User: Which surface of the target, an acylphosphatase from Collinsella, does this antibody Fv cover?

Target: MTPQTCVDEILSAGSTEDIIRVHVLFCGPVQGVGFRWNMQSFAEEAGVAGWVKNLPDGATVEAELEGTRIAVAQLIARMDAHYEQFDAWFPSRFEVGSWREVSLQHDTSFTVRR

Starting design: VH: QVQLQESGPGLVKPSETLSLTCTVSGFPLTNYYNHWVRQAPGKGLEWLGVINRNGGIIYNTPFTSRLTISVDTSKNQFSLKLSSVTAADTAVYYCARMWDFIIDHWGQGTLVTVSS VL: EIVLTQSPDFQSVTPKEKVTITCRASQSVERYFHWYQQKPDQSPKLLIKHATTLESGIPSRFSGSGSGTDFTLTINSLEAEDAATYYCQQVFNPPVTFGQGTKLEIK

Advisor: It covers two loops, around Gln31 to Gly34 and Phe86 to Pro91, and helical residues including Arg36, Trp37, Asn38, His82 and Gln85. All structures and effects on binding described here are computed predictions, not laboratory measurements. Target residues have no prefix, while H: and L: mark the heavy and light chains, each numbered sequentially.

User: What does glycine in place of H:Asp100 do?

Advisor: It ranks far lower than the start. In CDR-H3, the aspartate hydrogen-bonds to the backbone of Gly32, Val33 and Gly34 and forms a salt bridge with Arg36. Glycine only grazes this loop, and the missing carboxylate probably explains the drop.

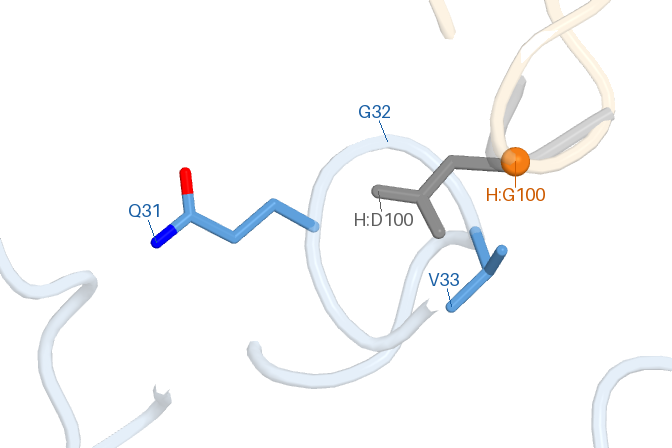
Glycine (orange) in place of H:Asp100 (gray) near target Gln31, Gly32 and Val33 (blue), with the old binder laid onto the new pose. Here and below, any dashes link polar atoms that lie close in one sampled model; some don't hold up in repeat predictions, and the text doesn't count them.

User: And glutamine in place of H:Asp100, with valine in place of L:Phe92?

Advisor: The pair ranks far lower, with no reliable pose. Glutamine lacks the charge that pairs with Arg36, and valine lacks the CDR-L3 ring that rests on Phe86. Either loss could contribute.

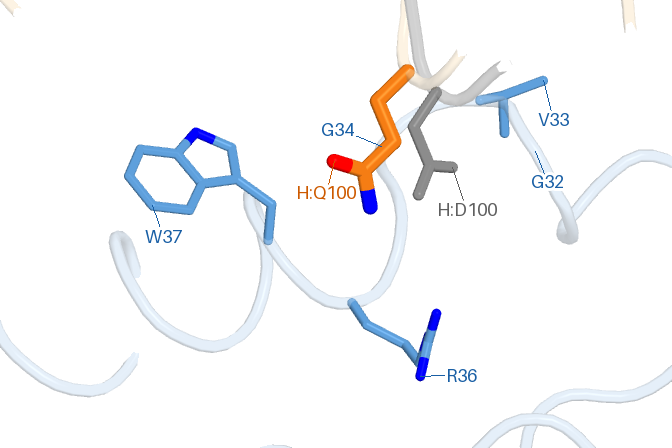
Glutamine in place of H:Asp100, with target Gly32 to Gly34, Arg36 and Trp37.

User: What about aspartate in place of H:Ile57?

Advisor: That ranks lower. Both side chains merely brush Phe90 from CDR-H2, so the contacts don't explain the result.

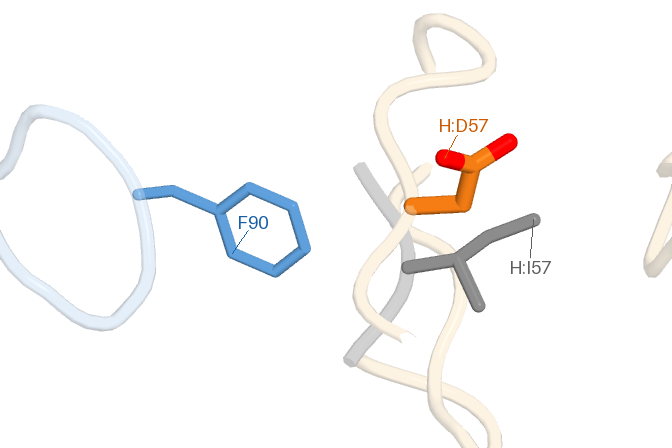
Aspartate in place of H:Ile57, with target Phe90.

User: How does arginine in place of H:Asp100 fare?

Advisor: It ranks far lower, and the complex cannot be placed with confidence. A long, positive side chain presumably suits neither the backbone amides that held the aspartate nor the nearby Arg36.

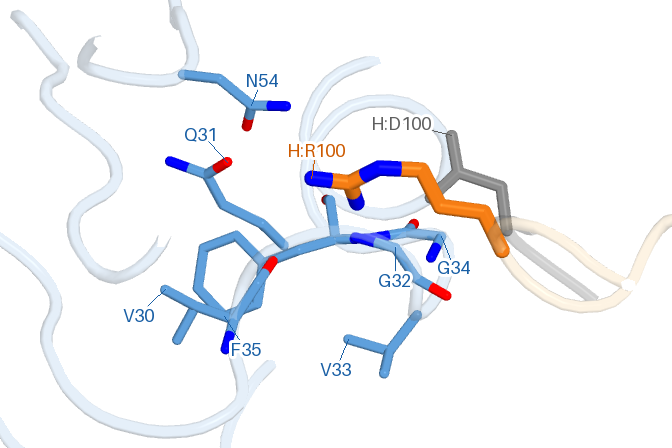
Arginine in place of H:Asp100, laid onto the earlier pose, with target Val30 to Phe35 and Asn54.

User: And asparagine in place of H:Arg53?

Advisor: This step also ranks far lower. The CDR-H2 arginine hydrogen-bonds to the backbone of Gln31. Asparagine may be too short to reach it, though there is no dependable pose to check.

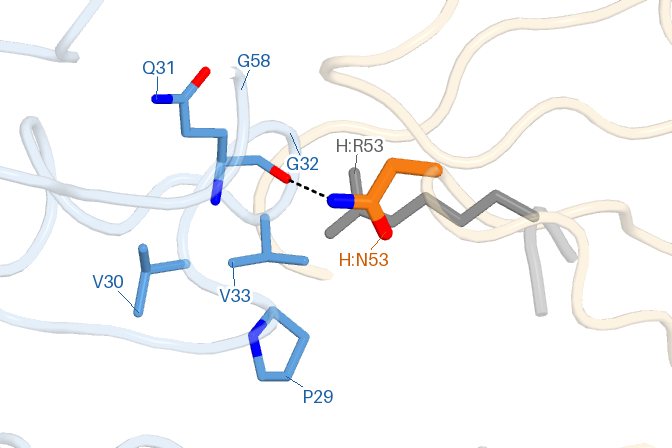
Asparagine in place of H:Arg53, with target Pro29 to Val33.

User: What comes of phenylalanine in place of L:Tyr32 and valine in place of L:Phe92?

Advisor: They rank far lower, with an uncertain pose, so the start remains the working design, the one each step builds on. CDR-L1 loses the hydroxyl available to bond with Asn38 and His82, while CDR-L3 loses its ring against Phe86. The two effects cannot be separated.

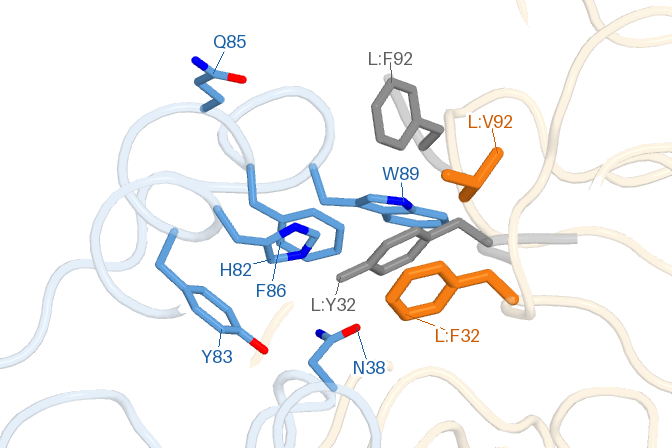
Phenylalanine in place of L:Tyr32 and valine in place of L:Phe92, with target Asn38, His82, Phe86 and Trp89.

User: How about tyrosine in place of H:Trp99 and leucine in place of L:Val96?

Advisor: Together they rank higher, and both enter the working design. The tryptophan lay against Gln31 and Gly32, whereas tyrosine stays on Gly32 and hydrogen-bonds to its backbone and to Asn54. Leucine, like valine, touches Trp89 from CDR-L3. The gain may come from the new polar bonds, the larger aliphatic side chain, or both.

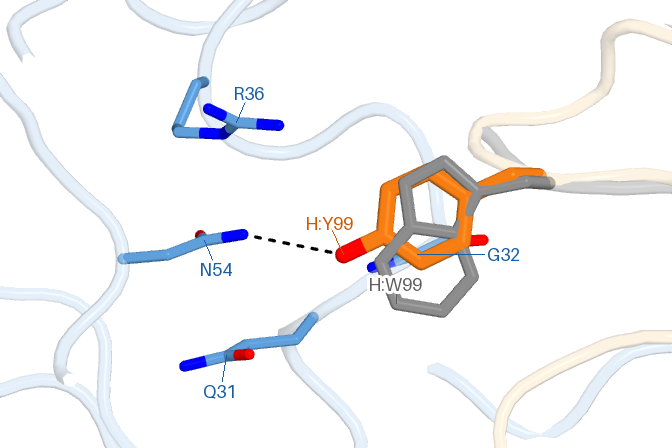
Tyrosine in place of H:Trp99, with target Gln31, Gly32, Arg36 and Asn54.

User: What does tryptophan in place of L:Pro94 do?

Advisor: It ranks far lower than the working design. Proline sits against Trp89, which the tryptophan hardly reaches, and L:Phe92 and L:Leu96 lose their hold on Trp89 too. The bulk probably displaces CDR-L3, and new contacts with Trp37 and Glu44 do not compensate.

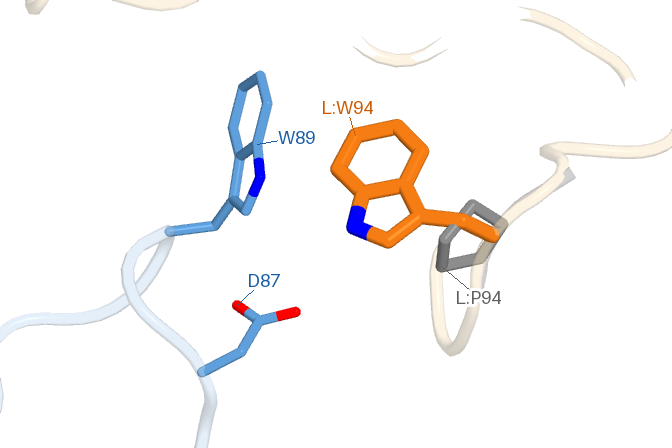
Tryptophan in place of L:Pro94 near target Asp87 and Trp89, with the old binder laid onto the new pose.

User: And glycine in place of H:Asp100 in this working design?

Advisor: Again it ranks far lower, now without a trustworthy pose. The two adopted replacements apparently cannot stand in for the aspartate's bonds to the loop backbone and Arg36.

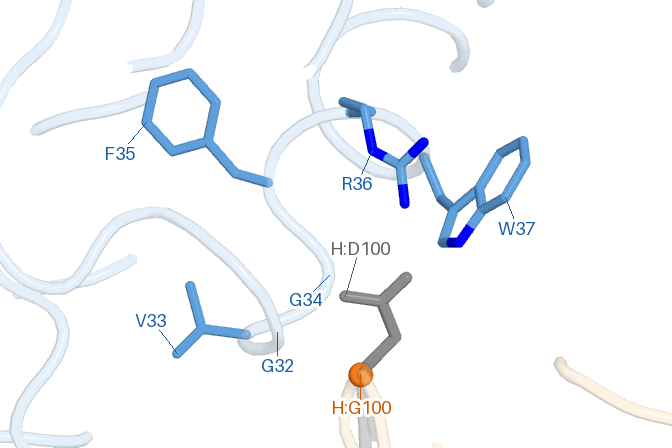
Glycine in place of H:Asp100, laid onto the earlier pose, with target Gly32 to Trp37.

User: What about phenylalanine in place of H:Tyr33?

Advisor: This ranks higher and is kept. Either CDR-H1 ring rests on Phe90, but now H:His35 touches Trp89 and the backbone of L:Val91 hydrogen-bonds to it. Dropping the hydroxyl may let the binder settle better around this hydrophobic patch.

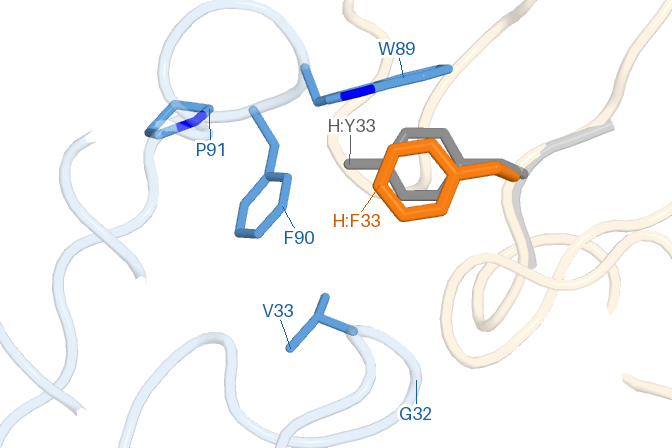
Phenylalanine in place of H:Tyr33, with target Trp89, Phe90 and Pro91.

User: How do tryptophan in place of H:Tyr99 and serine in place of L:Asn93 fare?

Advisor: The combination ranks lower. Tryptophan regains contact with Gln31 but gives up the bond to Asn54, and serine loses the asparagine's faint touch on Trp89. This fits a preference for H:Tyr99, though neither step at that position changes it alone.

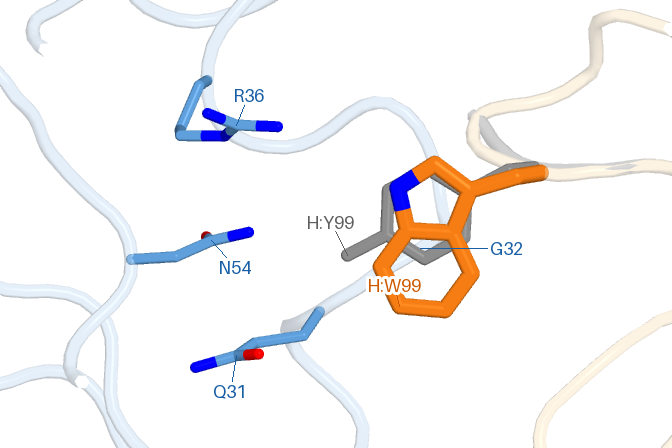
Tryptophan in place of H:Tyr99, with target Gln31, Gly32, Arg36 and Asn54.

User: And leucine in place of H:Asn52?

Advisor: Leucine ranks higher and joins the working design. The CDR-H2 asparagine only skimmed Trp89 and Phe90. Leucine presses against Trp89, and H:Val50 now does too. Nonpolar cover for the indole seems to outweigh the contacts lost, including that of H:Phe33 with Phe90.

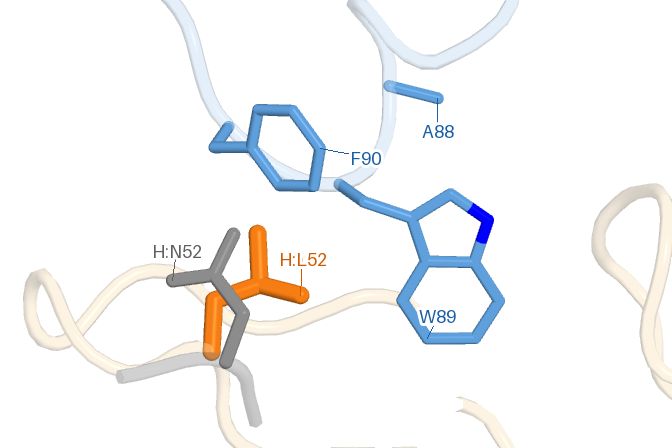
Leucine in place of H:Asn52, with target Ala88, Trp89 and Phe90.

User: What happens with tryptophan in place of L:Pro94 and phenylalanine in place of L:Leu96?

Advisor: The design ranks far lower. Tryptophan does keep proline's contact with Trp89 here, but phenylalanine loses leucine's, and H:Phe33, H:Val50 and H:Met98 all come away from Trp89. The larger rings probably distort the pocket around it.

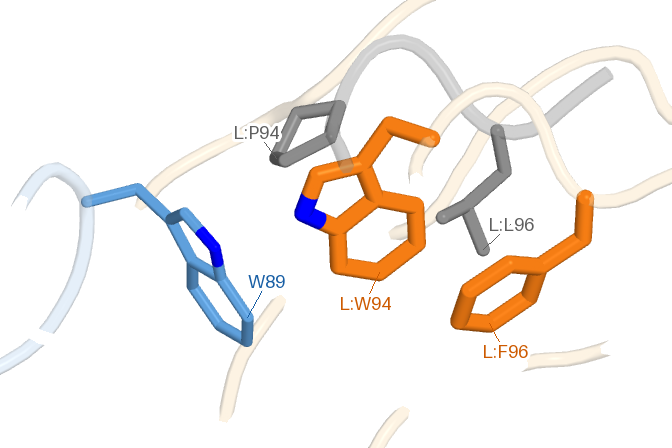
Tryptophan in place of L:Pro94 and phenylalanine in place of L:Leu96, with target Trp89.

User: How about leucine in place of H:Phe33 and phenylalanine in place of L:Val91?

Advisor: These rank lower. Leucine meets Phe90 instead of Trp89, while the new CDR-L3 ring leans on Trp89, which valine scarcely touched. H:Val50 and H:Met98 lose Trp89, and L:Glu30 loses its bond to Gln85, so the rearrangement appears to cost more than it adds.

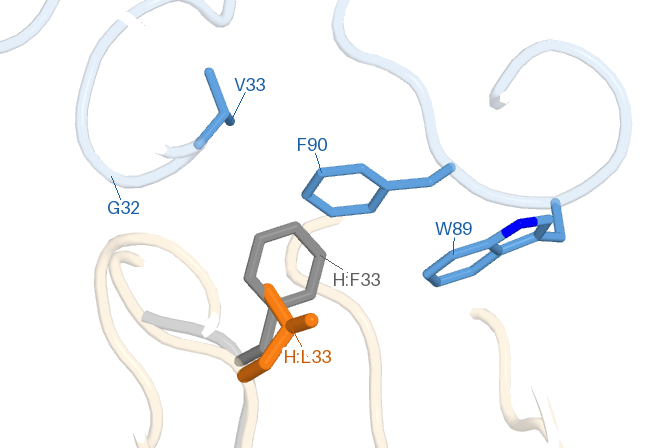
Leucine in place of H:Phe33, with target Gly32, Val33, Trp89 and Phe90.

User: And glutamine in place of H:Phe33, with leucine in place of H:Phe101?

Advisor: That step ranks lower. Glutamine leaves Trp89 and just grazes Gly32. In CDR-H3, leucine keeps Trp89 but misses Val33 and Phe86, which the ring also reached. Both replacements thin the hydrophobic contact, and either may be responsible.

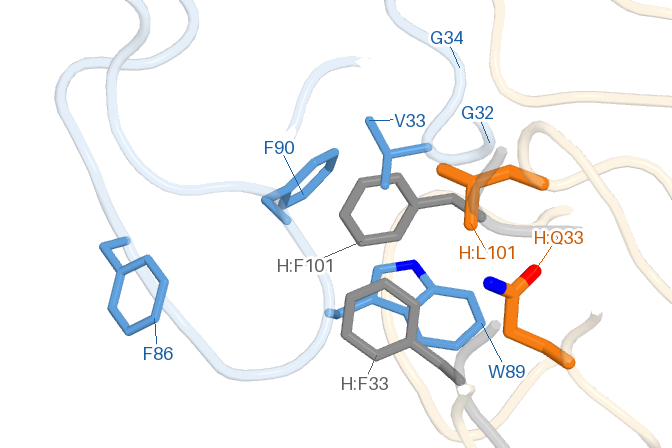
Glutamine in place of H:Phe33 and leucine in place of H:Phe101, with target Gly32, Val33, Phe86 and Trp89.

User: What of asparagine in place of L:Tyr32 and phenylalanine in place of L:His50?

Advisor: The result ranks lower. Tyrosine lay against Trp37, His82 and Phe86 and bonded to Asn38 and His82, whereas asparagine hardly reaches those last two. In CDR-L2, phenylalanine rests on Trp37 as histidine did. Losing the tyrosine is a plausible cause, but it is not tested alone.

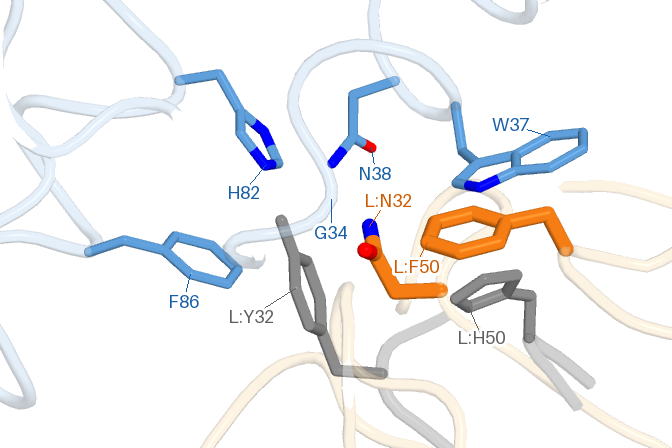
Asparagine in place of L:Tyr32 and phenylalanine in place of L:His50, with target Trp37, Asn38, His82 and Phe86.

User: What does tyrosine in place of L:Glu30 do?

Advisor: It ranks far lower. Both residues hydrogen-bond to Gln85 from CDR-L1, so the contacts leave the drop unexplained.

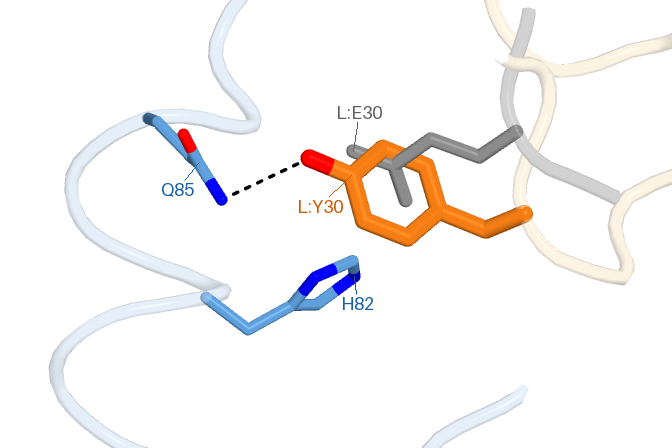
Tyrosine in place of L:Glu30, with target His82 and Gln85.

User: Which design comes out best overall?

Advisor: The best has tyrosine in place of H:Trp99, leucine in place of L:Val96, phenylalanine in place of H:Tyr33 and leucine in place of H:Asn52. It ranks far higher than the start, and its interface is predicted with confidence.

Final design: VH: QVQLQESGPGLVKPSETLSLTCTVSGFPLTNYFNHWVRQAPGKGLEWLGVILRNGGIIYNTPFTSRLTISVDTSKNQFSLKLSSVTAADTAVYYCARMYDFIIDHWGQGTLVTVSS VL: EIVLTQSPDFQSVTPKEKVTITCRASQSVERYFHWYQQKPDQSPKLLIKHATTLESGIPSRFSGSGSGTDFTLTINSLEAEDAATYYCQQVFNPPLTFGQGTKLEIK

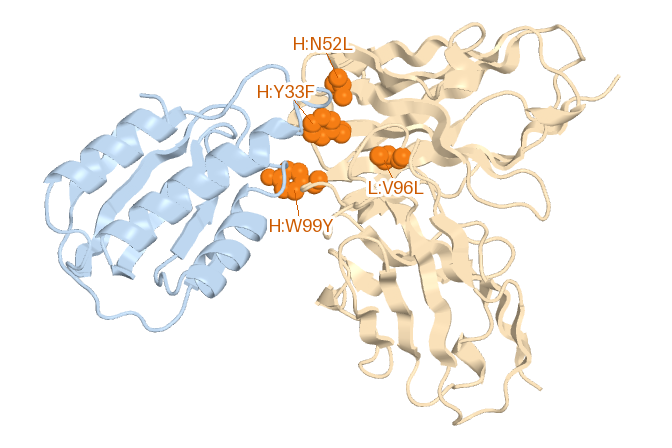
The whole final complex, with the target pale blue, the binder pale orange and side chains that differ from the start as orange spheres.

User: So what does this target want from a binder?

Advisor: At the Gln31 to Gly34 loop, the predictions favor specific polar partners: H:Asp100 for the backbone and Arg36, H:Arg53 for the backbone of Gln31, and possibly H:Tyr99 for Asn54.

Around Trp89, they favor a fitted, largely nonpolar pocket. Single replacements support H:Phe33, H:Leu52 and the compact L:Pro94, while H:His35, H:Val50, H:Met98, H:Phe101 and L:Leu96 complete the lining. Along the helices, the favored design keeps L:Tyr32 bonded to Asn38 and His82, L:His50 on Trp37, L:Glu30 at Gln85, and L:Phe92 against Gln85 and Phe86.

The predictions argue against removing or reversing the charge of H:Asp100, shortening H:Arg53 to asparagine, or crowding Trp89 with extra rings from CDR-L3. They also disfavor aspartate in place of H:Ile57 and tyrosine in place of L:Glu30, for reasons the contacts do not reveal.